The target was a DUF3499 family protein from Cryobacterium.

Target sequence: MTFRPCSRVACLEPSVATLTFDYGESLAVLGPLSGRKEPHSFDLCSRHAERTSAPQGWQLMRHRLVADDPDQ

Starting antibody Fv, with heavy (HC) and light (LC) chains each numbered sequentially: VH: EVQLQESGPSLVKPSQTLSLTCSVTGDSVATGFWSWIRKFPGNKLEYMGYIDYEGDTYYHPSLKSRISITRDTSKNQHYLQLSSVTTEDTATYYCANLNEDYWGEGTLVTVSA VL: DIVLTQSPATLSVTPGDSVSLSCRASQSVYYKLHWYQQKSHESPRLLIKYASTLRSGIPSRFSGSGSGTDFTLSINSVETEDFGMYFCQQEGSDPSTFGGGTKLEIK

All structures and binding effects described here were computed, and none was measured experimentally.

## Variant 1: LC position 94

With LC Asp94→Gly in place, the binder was predicted to underperform the starting design, which remained the parent (the best design so far). In CDR-L3, the aspartate had packed against target Arg36 and formed a salt bridge with it. The variant could not be placed reliably, but glycine offers neither a charge nor a side chain, which probably explains the loss.

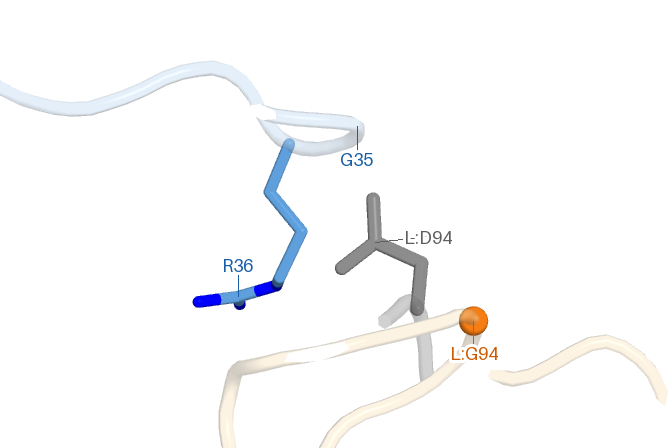
LC Asp94→Gly overlaid on the parent's pose, with the old side chain in gray, the new residue in orange, and target Gly35 and Arg36 in blue. Each close-up shows one of several predicted models, with close polar atoms joined by dashes; the text follows the consensus of the predictions, so the two can differ.

## Variant 2: HC position 50 and LC position 30

In the HC Tyr50→Phe + LC Tyr30→Asn variant, predicted binding was weaker than in the parent. HC Tyr50 had only grazed target Arg36 and Lys37, whereas LC Tyr30 had rested on target Pro32 and Gln72. Losing that CDR-L1 ring was a plausible cause, although no dependable structure emerged and neither mutation was tested alone.

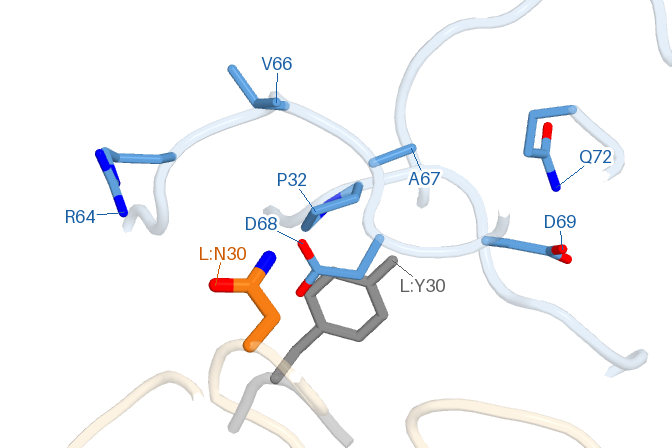
LC Tyr30→Asn among target residues including Pro32, Val66 and Gln72.

## Variant 3: LC position 32

The sequence containing LC Lys32→Val was predicted to bind more loosely. This CDR-L1 lysine had supplied a hydrogen bond to target Ser34 and a salt bridge to target Glu38. The new geometry was uncertain, but a short, nonpolar valine can make neither interaction.

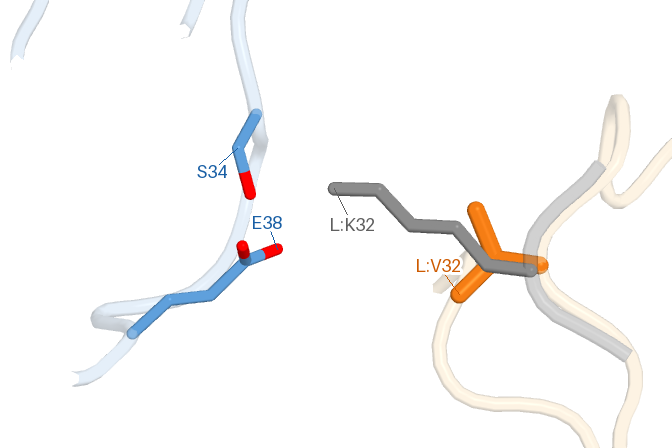
LC Lys32→Val overlaid on the parent's pose, beside target Ser34 and Glu38.

## Variant 4: LC position 32

With LC Lys32→Arg in place, the binder outperformed the parent in the predictions and replaced it. Arginine kept the salt bridge to target Glu38 and packed against target Ser34 in place of the hydrogen bond. Its broad guanidinium group may have fitted this surface better while preserving the positive charge.

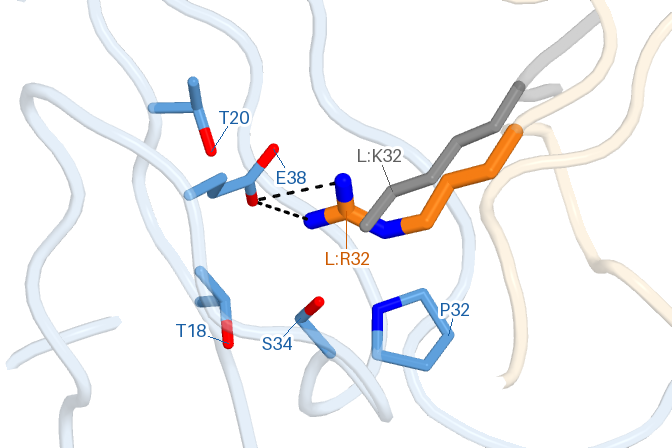
LC Lys32→Arg with target Thr18, Thr20, Pro32, Ser34 and Glu38.

## Variant 5: LC positions 93 and 96

In the LC Ser93→Arg + LC Ser96→Asn variant, computed binding was far weaker than in the parent. Both CDR-L3 serines had lain at the fringe of target Arg36. A second arginine there may have caused repulsion or crowding, but the mutations came together and their contacts could not be established.

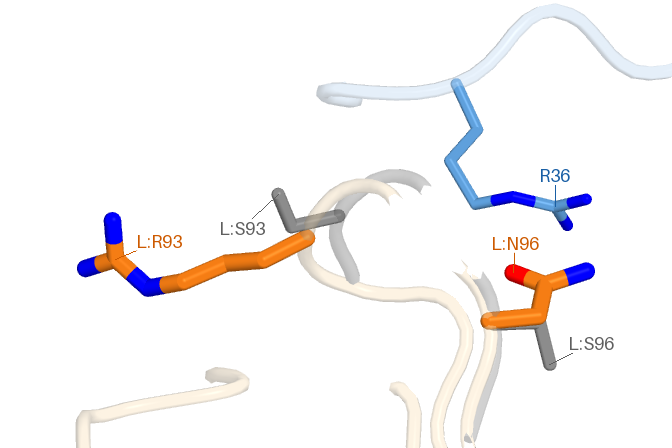
LC Ser93→Arg + LC Ser96→Asn superimposed on the parent's pose, near target Arg36.

## Variant 6: LC position 32

The sequence containing LC Arg32→Tyr was predicted to bind much more loosely. No trustworthy complex was obtained, but neutral tyrosine cannot reproduce the salt bridge to target Glu38. Together with the valine result, this suggested that bulk was no substitute for a long, positively charged side chain.

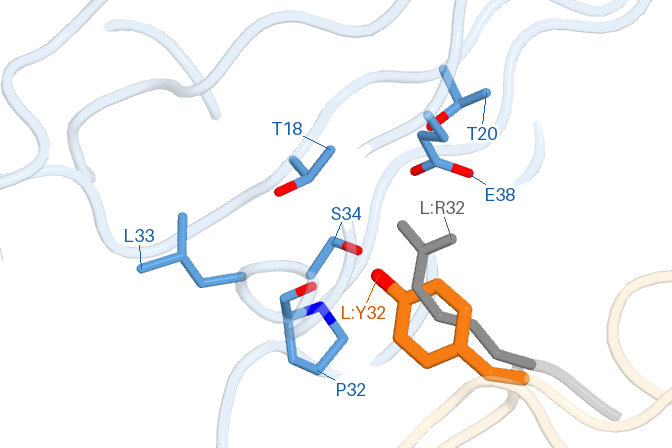
LC Arg32→Tyr overlaid on the parent's pose, among target residues including Ser34 and Glu38.

## Variant 7: LC positions 50 and 96

With LC Tyr50→Lys + LC Ser96→Thr in place, the modelled binder fell far short of the parent. LC Tyr50, in CDR-L2, had covered target Leu27 and Val29, a hydrophobic strand surface likely to suit lysine poorly. The variant's placement was unresolved, and harm from the branched threonine near target Arg36 could not be excluded.

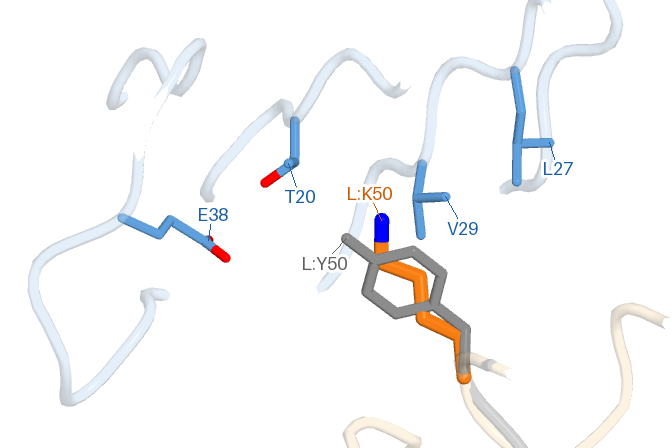
LC Tyr50→Lys superimposed on the parent's pose, with target Thr20, Leu27, Val29 and Glu38.

## Variant 8: LC positions 91 and 92

In the LC Glu91→Arg + LC Gly92→Tyr variant, predicted binding was stronger, and this became the parent. LC position 91 gave up its salt bridge to target Arg36, leaving only marginal contacts. Where glycine had contributed little, however, LC Tyr92 packed against target Leu33 and Ser34 and hydrogen-bonded to the Leu33 backbone, while its own backbone bonded to target Ser34 and Gly35.

Elsewhere, LC Lys49 gained packing and a salt bridge with target Glu25, LC Tyr50 reached target Asp22, and LC Tyr31 lost its packing on target Pro32. Closer engagement of the target loop probably outweighed the losses, although neither mutation can be credited alone.

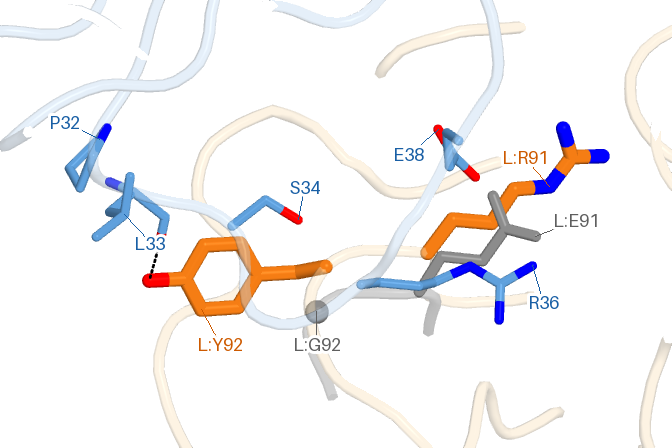
LC Glu91→Arg + LC Gly92→Tyr with target Pro32, Leu33, Ser34, Arg36 and Glu38.

## Variant 9: LC position 96

The sequence containing LC Ser96→His was predicted to bind far more loosely. The serine's slight contact with target Arg36 did not explain so large an effect, and the variant had no reliable binding geometry. The imidazole ring may simply have been too large for the site.

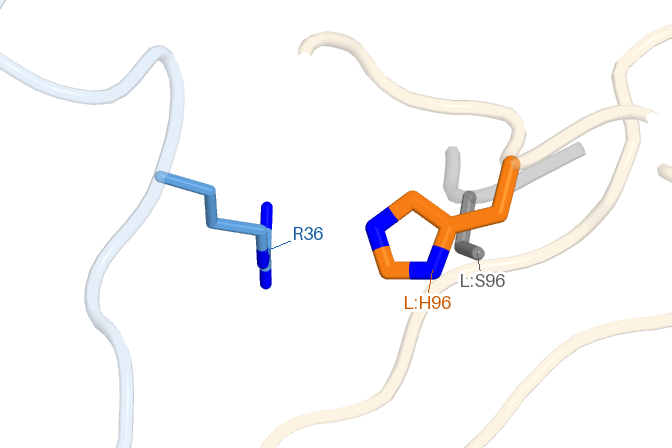
LC Ser96→His beside target Arg36.

## Variant 10: LC position 53

With LC Thr53→His in place, the binder was predicted to outperform the parent and was carried forward. This CDR-L2 histidine retained threonine's packing on target Glu25 and Leu27 and added a hydrogen bond to Glu25, plausibly the source of the gain. LC Tyr31 also recovered target Pro32, while LC Lys49 released target Glu25 and LC Tyr50 released target Asp22.

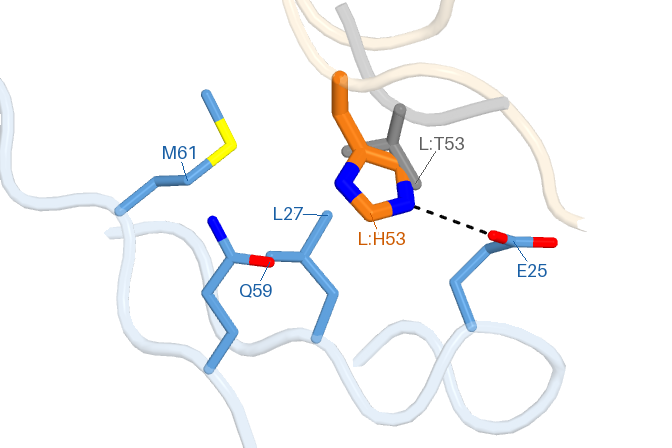
LC Thr53→His with target Glu25, Leu27, Gln59 and Met61.

## Variant 11: LC position 56

In the LC Ser56→Thr variant, computed binding was about as strong as in the parent, which was retained. Both residues hydrogen-bonded to target Glu25 through backbone and side chain, so the extra methyl group apparently added little.

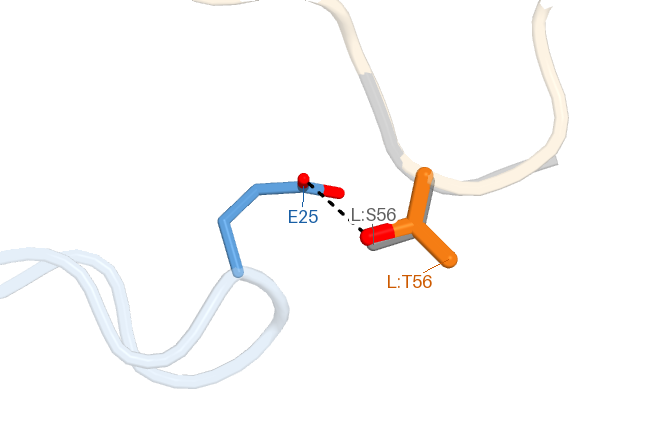
LC Ser56→Thr beside target Glu25.

## Variant 12: LC positions 52 and 92

The sequence containing LC Ser52→Trp + LC Tyr92→Glu had roughly unchanged predicted affinity and was not adopted. Tryptophan packed against target Met61, which serine had scarcely reached. Glutamate lost the packing on target Ser34 but kept the backbone bonds to target Gly35 and Arg36, adding another hydrogen bond to the Gly35 backbone. LC Arg32 meanwhile exchanged its salt bridge with target Glu38 for a hydrogen bond to the backbone of target Pro32. These gains and losses may have cancelled.

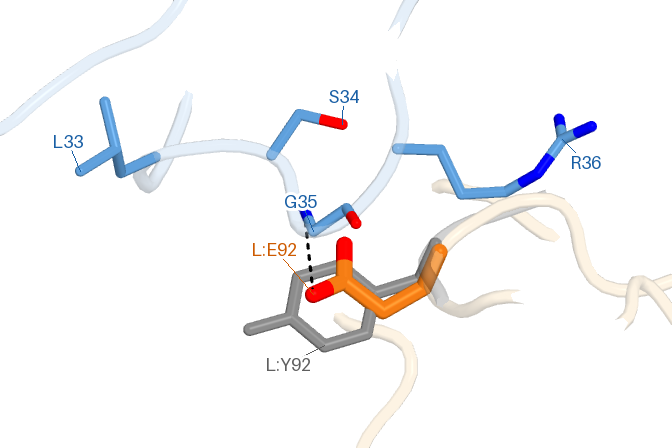
LC Tyr92→Glu with target Leu33, Ser34, Gly35 and Arg36.

## Variant 13: LC position 55

With LC Arg55→Asn in place, the modelled binder underperformed the parent. Although the arginine had formed a salt bridge with target Glu25 in the starting design, it now only brushed that residue, as did asparagine. LC Lys49 gained packing on the same glutamate. These contacts did not explain the decline, which may reflect lost longer-range electrostatic attraction.

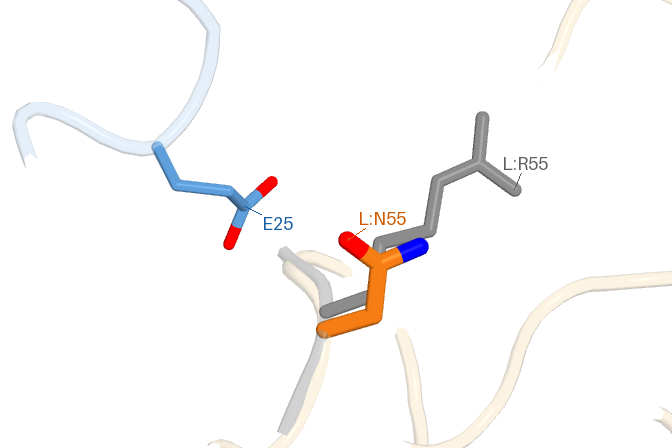
LC Arg55→Asn beside target Glu25.

## Variant 14: LC positions 31 and 50

In the LC Tyr31→Leu + LC Tyr50→Met variant, predicted binding was weaker than in the parent. Leucine kept target His63 and gained Met61, but lost target Val29, Gly31 and Pro32. Methionine kept target Val29 and Met61 but lost Leu27. New hydrogen bonds (LC Arg32 to target Thr20, LC His53 to target Gln59) and packing of LC Tyr30 on target His63 did not compensate. The pair of flat rings probably covered these strands better than aliphatic side chains did.

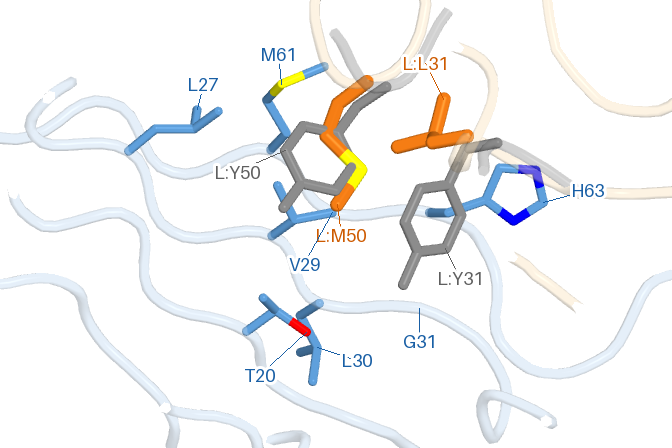
LC Tyr31→Leu + LC Tyr50→Met among target residues including Leu27, Val29, Gly31, Met61 and His63.

## Variant 15: LC position 96

The sequence containing LC Ser96→Asn was predicted to bind about as tightly as the parent, so serine was kept. Asparagine gained a hydrogen bond to target Arg36, perhaps offset by HC Asp101 approaching the like-charged target Glu25. This tolerance implicated LC Ser93→Arg in variant 5, although the parent had since changed.

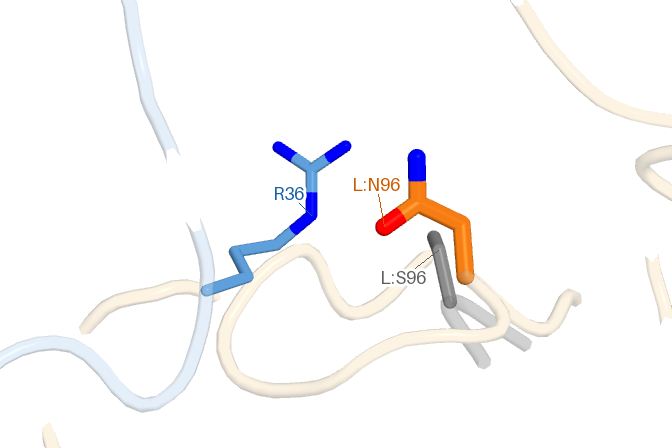
LC Ser96→Asn beside target Arg36.

## The resulting design

The best design carried LC Lys32→Arg + LC Thr53→His + LC Glu91→Arg + LC Gly92→Tyr. It was predicted to bind far better than the starting design, with moderate confidence in the modelled interface.

Final sequence: VH: EVQLQESGPSLVKPSQTLSLTCSVTGDSVATGFWSWIRKFPGNKLEYMGYIDYEGDTYYHPSLKSRISITRDTSKNQHYLQLSSVTTEDTATYYCANLNEDYWGEGTLVTVSA VL: DIVLTQSPATLSVTPGDSVSLSCRASQSVYYRLHWYQQKSHESPRLLIKYASHLRSGIPSRFSGSGSGTDFTLSINSVETEDFGMYFCQQRYSDPSTFGGGTKLEIK

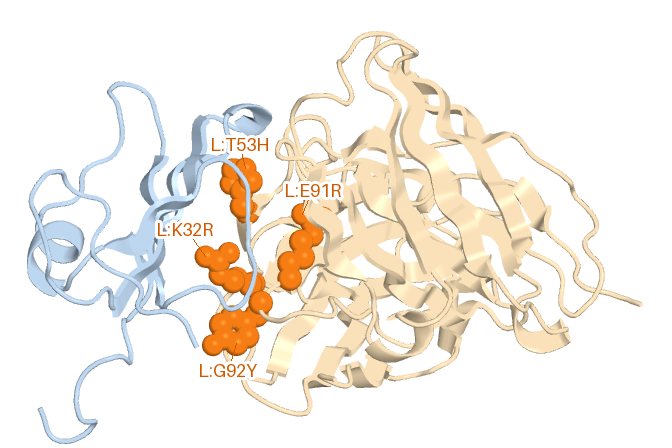
The final complex, with the target in pale blue, the binder in pale orange and the mutated side chains as orange spheres.

On the target's strands and neighbouring Pro32, the predictions favored aromatic coverage by LC Tyr30, Tyr31 and Tyr50, although these were only mutated alongside other changes. Along the target loop they favored complementary charges, with LC Arg32 facing target Glu38 and LC Asp94 facing target Arg36, together with backbone hydrogen bonds from LC position 92. HC Asp52 and Glu54 paired with target Lys37, and HC Phe33 and Asn99 packed on the same loop, but none was varied. Near target Asp22 and Glu25, the preferred design offered cations and hydrogen-bond donors: LC Lys49, His53, Arg55 and a hydroxyl at LC position 56.

The predictions disfavored neutral replacements at LC positions 32, 55 and 94, combinations that removed the contacting rings at LC positions 30, 31 or 50, histidine at LC position 96 and, probably, arginine at LC position 93.